Side-chain swaps in a minibinder for Copper resistance protein C

The surface that this binder covers on Copper resistance protein C is made of strands and neighbouring loops, with acidic, basic and nonpolar side chains close together. The binder is a largely helical chain of 64 residues. All structures and binding changes here are computed predictions, not experimental observations.

Target sequence: MNSNMSKRFIATALLMAGLAINQQAQAHAHLESASPANQSMVETSPKQLILSFSEGVEPAFSGVELKDGGSKTIATGEATVDPADKKKMIIPLSTPLAQGKYEVDWHAVAEDGHKTKGSYEFNVK

Starting binder: SAAADAMDEASLLRMYPVIERNAENWFGPPEDDEDEREWRRALRRFLRRVRRLLRRRRGGPPAQ

Backbone model:
């Protein structure tokens, strides 16, 4: 009897539920915000991309591919995380971006080893 | 990536058991997309670094 046993055993159930929830619910890093933001228009070329995740990420297994409007890959610097906040992945841009639309294809590994990926876009005026 | 190549010894030791615990996700059949290829490249670089570290220390690999 799985669900009926949990109704009255608060201390033991909380410990077991906490372990199970930690393994299942908090394993995946989801992109919460970015700078430049998704679908935004920036006036000048950014010096870096900042991707803020719901969980800490491992920079050795995480990164982005930056593409311009013609789907040409733009070189970026190495992915790092903010030493004060491992949820923030930082991608340096050594060369200014020309005017146009850009797509950021990201891939991340949370500290517990789970993989996630996605994409977003922004424009440089 | 240069970040994967520069991963220090403490980071290698931290991530090895994490990847081992998720072995099916990392060593199973690859999904057919470019992000999976990038993860596999990073994994290969990581494993080369771990093997070099373990060979130097003669500690032997984990079970498997």
């Amino acid at each position: 009897m799985n669900s009926n046993m949990s109704k009255r055993f608060i201390a033991t159930a909380l410990l077991m539920a906490g372990l199970a929830i930690n393994q299942q619910a908090q394993a995946h890093a989801h992109l919460e915000s970015a700078s430049p933001a998704n679908q935004s228009m920036v006036e000048t070329s950014p010096k870096q991309l900042i991707l803020s995740f719901s969980e800490g990420v491992e920079p050795a297994f995480s990164g982005v591919e930056l593409k311009d409007g013609g789907s040409k890959t733009i070189a970026t610097g190495e992915a790092t995380v903010d030493p004060a906040d491992k949820k923030k992945m930082i991608i340096p841009l050594s060369t200014p971006l020309a005017q146009g639309k850009y797509e950021v294809d990201w891939h991340a590994v949370a500290e517990d080893g789970h993989k996630t990926k996605g994409s977003y876009e922004f424009n440089v005026k | 990536s240069a970040a994967a190549d520069a991963m220090d010894e403490a980071s290698l030791l931290r991530m090895y058991p994490v990847i081992e615990r998720n072995a099916e996700n990392w060593f199973g059949p690859p999904e057919d997309d470019e992000d999976e290829r990038e993860w596999r490249r990073a994994l290969r670089r990581f494993l080369r670094r771990v093997r070099r570290l373990l060979r130097r220390r003669r500690g032997g690999p984990p079970a498997q």

Each candidate carries one swap and is compared with the template, the best design so far.

1. Q: W39H replaces binder Trp39 in helix 3, which hydrogen-bonds to the target's Phe61 backbone and lies against His107, Val109, Lys115, Thr116 and Lys117. Would this candidate bind less well than the template? A: Yes, it is predicted to bind less well. No reliable bound arrangement emerges. Histidine probably cannot cover the strands as the larger tryptophan does.

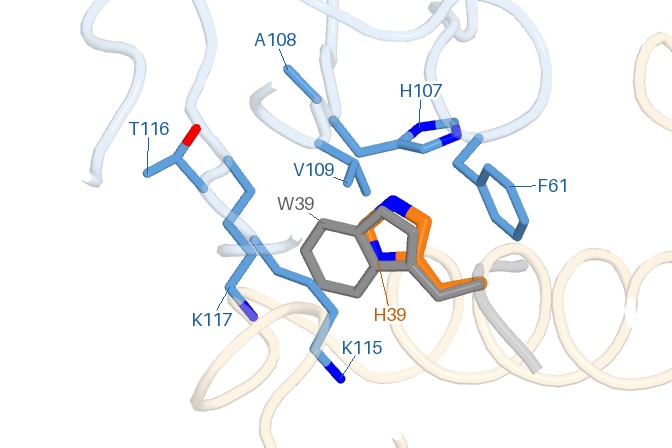
W39H overlaid on the template's pose, with the old side chain gray, the new one orange and target residues, including Phe61, His107 and Val109, blue. In every panel, a dashed line is a polar contact in that particular model; the text follows the consensus of the predictions, so the two can differ.

2. Q: D33Q changes binder Asp33, a loop residue salt-bridged to target Lys117. Is affinity likely to rise or fall? A: It is expected to fall. The binder's placement becomes uncertain, plausibly because neutral glutamine cannot supply the charge that pairs with lysine.

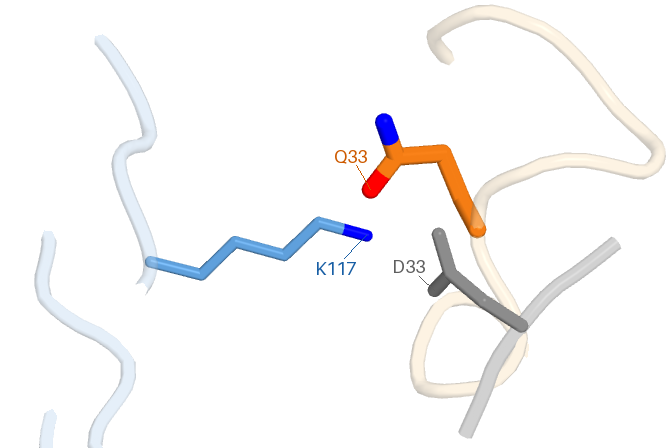
D33Q overlaid on the template's pose, beside target Lys117.

3. Q: D35A trims binder Asp35 in helix 3, which rests against target His107 and Lys117. Does binding go down? A: No, predicted binding goes up, and this candidate becomes the template. Ala35 keeps the same partners, although binder Trp26 loses its hydrogen bond to the target's Gly113 backbone. Alanine may help by favoring the helix and avoiding the cost of partly burying a charge.

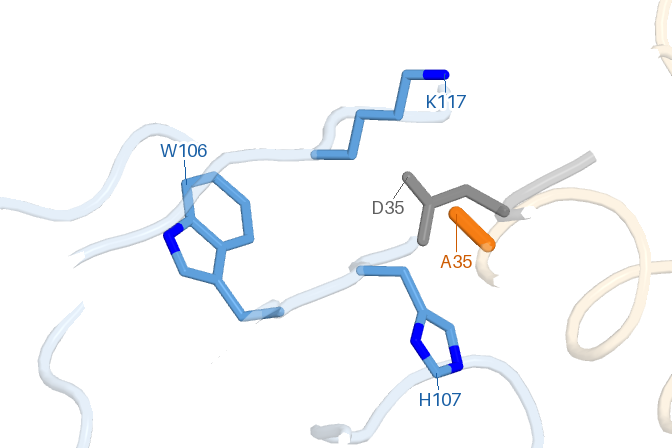
D35A with target Trp106, His107 and Lys117.

4. Q: E38F replaces binder Glu38 in helix 3, which touches target His107 and sits near the similarly charged Glu65. Does the target get a stronger partner? A: No, the prediction is for an equivalent one, so the template stays. Phe38 meets target Phe61, Ser62 and His107. Binder Trp26 regains its bond to target Gly113, while binder Trp39 loses contact with target Lys117, so gains and losses may cancel.

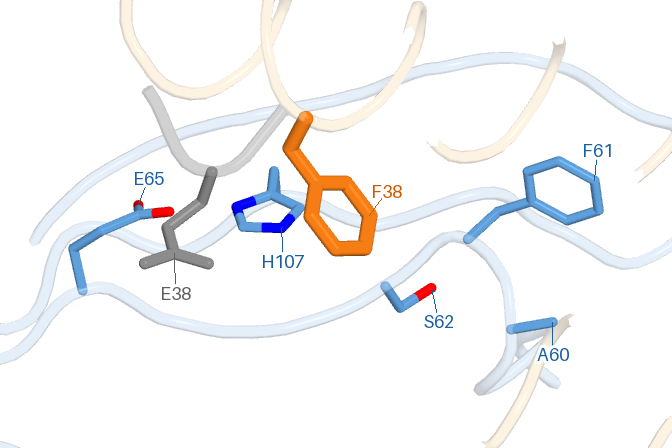
E38F with target Phe61, Ser62, Glu65 and His107.

5. Q: R45M changes binder Arg45 in helix 3, which only grazes target Ala60. Is this candidate a stronger binder? A: No, it is modelled to bind about as well. Met45 makes no lasting contact with the target, suggesting that the position contributes little.

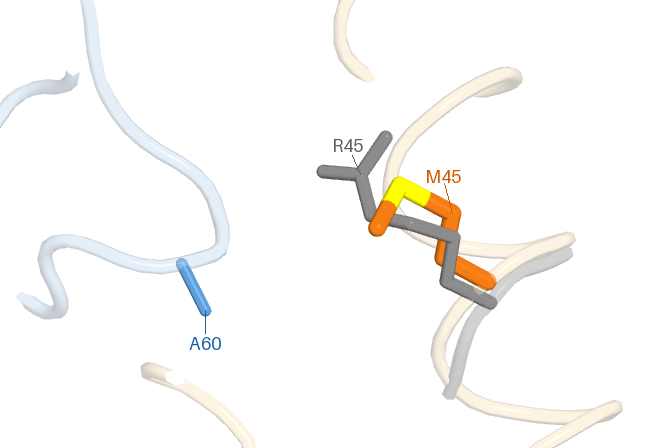
R45M beside target Ala60.

6. Q: A3S adds a hydroxyl to binder Ala3 in helix 1, just within reach of target Glu78. Is it going to bind worse? A: No, computed binding is about equal. The binder shifts on the target, yet Ser3 still only brushes Glu78, probably too lightly to matter.

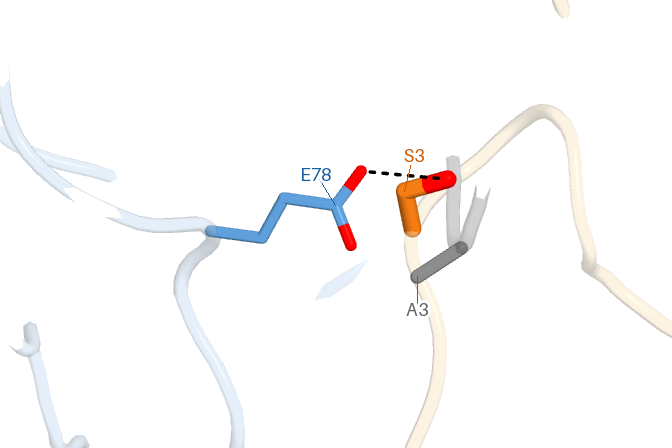
A3S near target Glu78, with the template overlaid on the new pose.

7. Q: R14P replaces binder Arg14 in helix 2, which forms a salt bridge with target Glu58. Would this candidate bind less well? A: Yes, far less well, according to the prediction. It has no dependable docked position. Proline removes the positive charge and may also distort the helix.

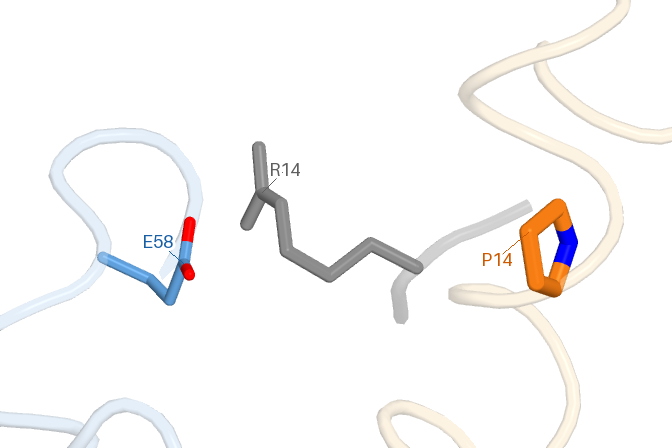
R14P overlaid on the template's pose, beside target Glu58.

8. Q: E31W enlarges binder Glu31, a loop residue in marginal contact with target Lys117. Is it likely to gain or lose affinity? A: Likely neither, as predicted affinity holds. Trp31 finds no consistent partner. Binder Ala2 and Ala4 pick up contacts with target Glu78 and Ala60, respectively, with no apparent benefit.

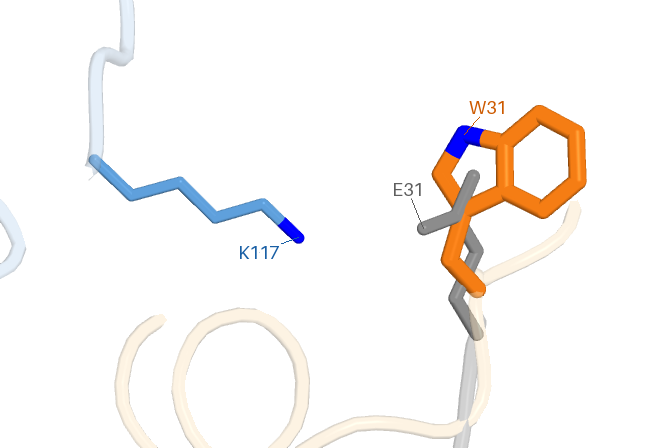
E31W beside target Lys117.

9. Q: R14K returns to binder Arg14, the salt-bridge partner of target Glu58. Does binding go down after this swap? A: No, it is predicted to stay level. Lys14 keeps the bridge, though it also approaches the target's positive Lys86. Charge seems to matter more here than arginine's particular shape.

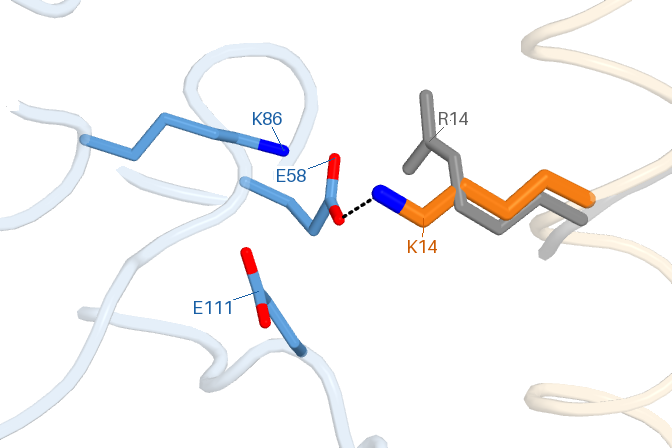
R14K with target Glu58, Lys86 and Glu111.

10. Q: L43D changes binder Leu43 in helix 3, which hardly reaches target Phe61. Does this make a stronger partner? A: No, a much weaker one is predicted, with no trustworthy bound structure. The slight original contact does not explain this. One possibility is that leucine supports the binder's own fold, which a charged aspartate upsets.

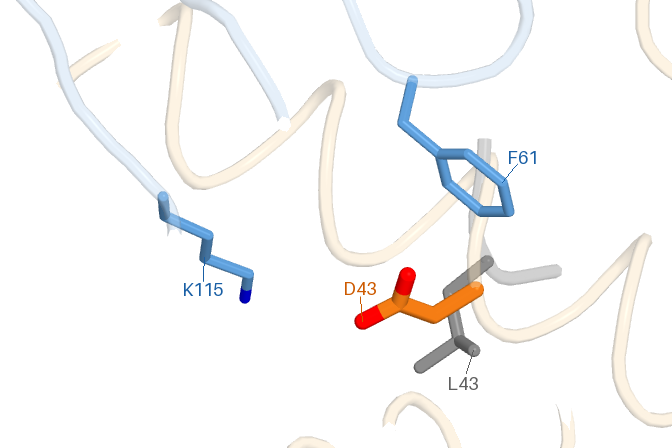
L43D with target Phe61 and Lys115.

11. Q: I19N replaces binder Ile19 in helix 2, which sits against target Phe61. Is this candidate a stronger binder? A: No, it is computed to be far weaker. Its position on the target is unresolved. A polar amide is probably a poor substitute for hydrocarbon beside the aromatic ring.

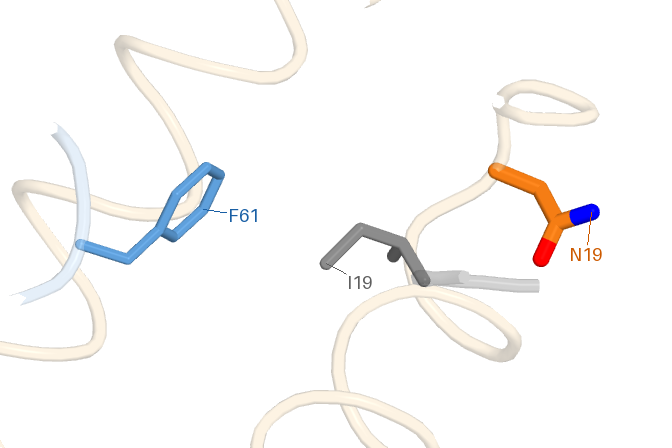
I19N overlaid on the template's pose, beside target Phe61.

12. Q: W39E puts an acid in place of binder Trp39, which spans the target from the Phe61 backbone to the strands bearing Val109 and Lys115. Is it going to bind worse? A: Yes, far worse in the prediction. No convincing complex forms. Taken with W39H, this suggests a need for a broad, mostly nonpolar ring, which a charge near the target's lysines cannot replace.

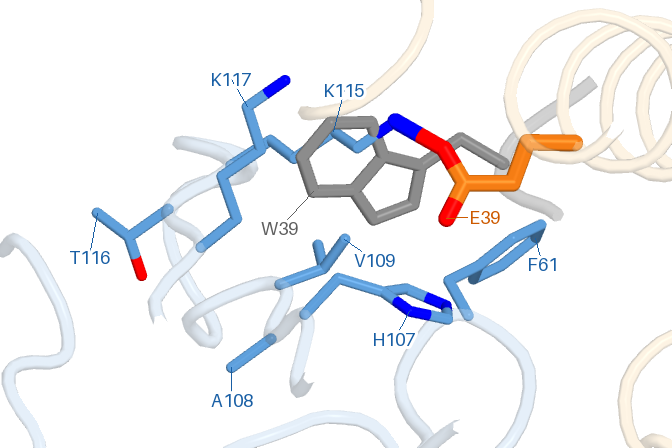
W39E with target Phe61, His107, Val109, Lys115 and Lys117.

13. Q: R14L places leucine where binder Arg14 pairs with target Glu58. Would it bind less well than the template? A: Yes, it is expected to bind much less well, and it cannot be placed reliably. Leucine suits helices, so the comparison with lysine and proline points to the missing positive charge.

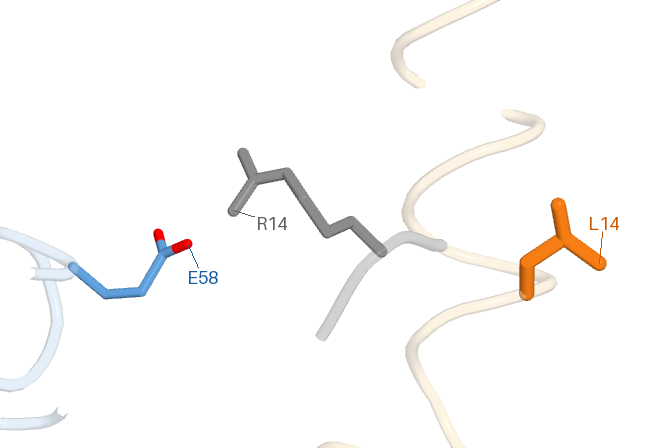
R14L overlaid on the template's pose, beside target Glu58.

14. Q: E38R reverses the charge of binder Glu38, which lies on target His107 and near Glu65. Is a gain or a loss of affinity likely? A: Neither, since modelled affinity is about the same. Arg38 touches both residues and forms a salt bridge with Glu65. As phenylalanine also changes little, the position appears tolerant, and the new bridge may only repay the cost of displacing water.

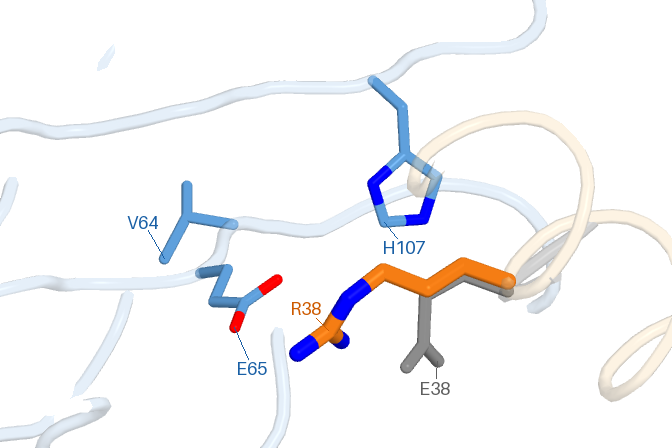
E38R with target Val64, Glu65 and His107.

15. Q: R21H changes binder Arg21 in helix 2, which skims target Asp112. Does binding drop? A: No, computed binding stays level. His21 has no persistent target contact, and there is probably little to lose here.

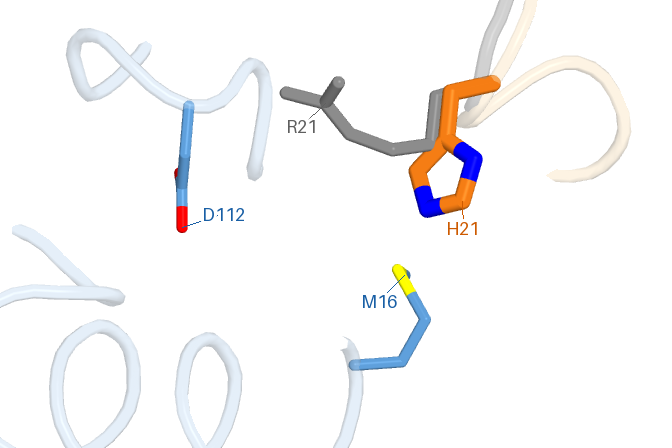
R21H with target Met16 and Asp112.

16. Q: W26E replaces binder Trp26 in helix 2, which nestles against target Phe61, Val109 and Lys115. Does the target gain a stronger partner? A: No, the predicted partner is far weaker. No clear binding mode remains. Glutamate likely leaves nonpolar surface uncovered while bringing a charge into it.

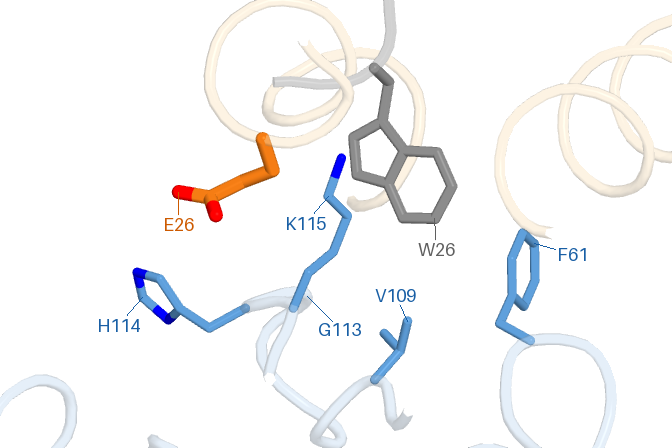
W26E overlaid on the template's pose, with target Phe61, Val109 and Lys115.

17. Q: N25E changes binder Asn25 in helix 2, whose backbone hydrogen-bonds to target Lys115. Is this candidate a stronger binder? A: Yes, it is predicted to be stronger, and it becomes the template, retaining D35A. Glu25 keeps that bond, lies against target His114 and Lys115, and adds hydrogen bonds to His114 and the Lys115 backbone. Binder Trp26 also recovers its bond to the target's Gly113 backbone. The longer side chain seems to fasten the helix to this strand.

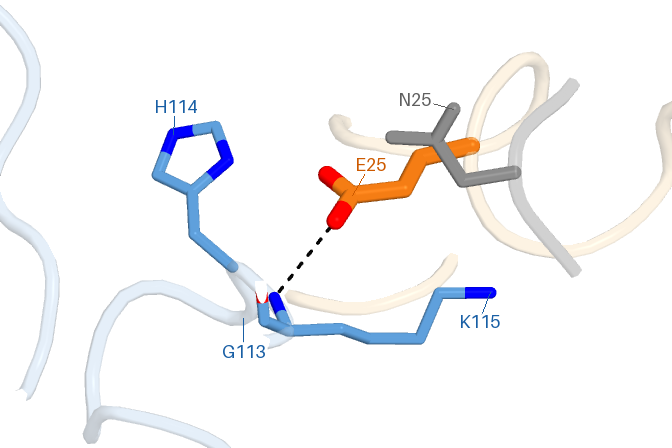
N25E with target Gly113, His114 and Lys115.

18. Q: A4I enlarges binder Ala4 in helix 1, which in the current template contacts target Glu78. Is it going to bind worse? A: No, it is predicted to bind better, and the swap is kept. Ile4 settles against target Ala60 and Phe61. Binder Met7 loses touch with Phe61, and binder Glu34 loses both a salt bridge to target Lys67 and an unfavorable approach to target Asp105. Isoleucine's nonpolar cover of the loop probably explains the gain.

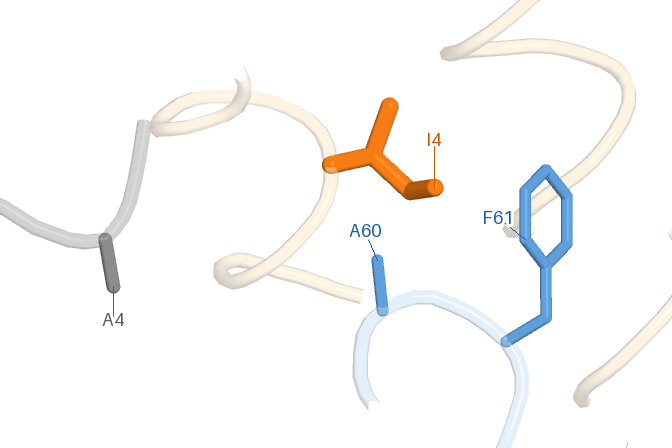
A4I with target Ala60 and Phe61, with the previous template overlaid on the new pose.

The best design overall combines D35A, N25E and A4I. It is predicted to bind far better than the start, and its interface is modelled with confidence.

Final binder: SAAIDAMDEASLLRMYPVIERNAEEWFGPPEDDEAEREWRRALRRFLRRVRRLLRRRRGGPPAQ

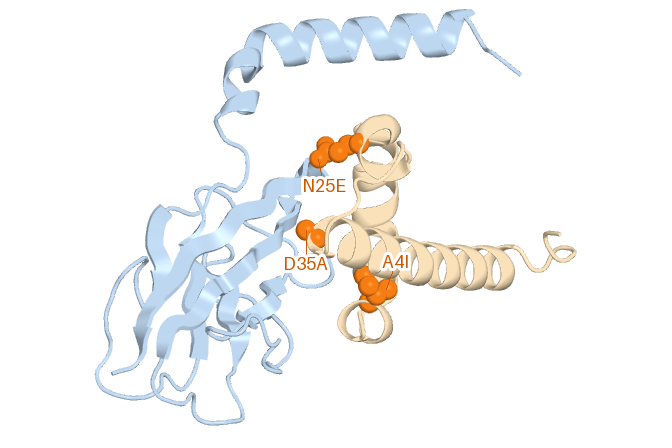
The whole final complex, with the target pale blue, the binder pale orange and the side chains changed by A4I, N25E and D35A as orange spheres.

The predictions favor nonpolar cover for target Phe61 and the nearby strands: tryptophans at binder positions 26 and 39, Ile19 against Phe61, and Ile4 over Ala60 and Phe61. Around this core, they favor a positive side chain at binder position 14 for target Glu58, an acid at 33 for target Lys117, glutamate at 25 for target His114 and Lys115, and a small, neutral alanine at 35.

They argue against shrinking the core side chains or making them polar, removing the charge at binder position 14 or 33, and putting an acid in place of binder Leu43, despite its slight contact with the target. The swaps tried at binder positions 3, 21, 31, 38 and 45 leave predicted binding about level, even when they add contacts.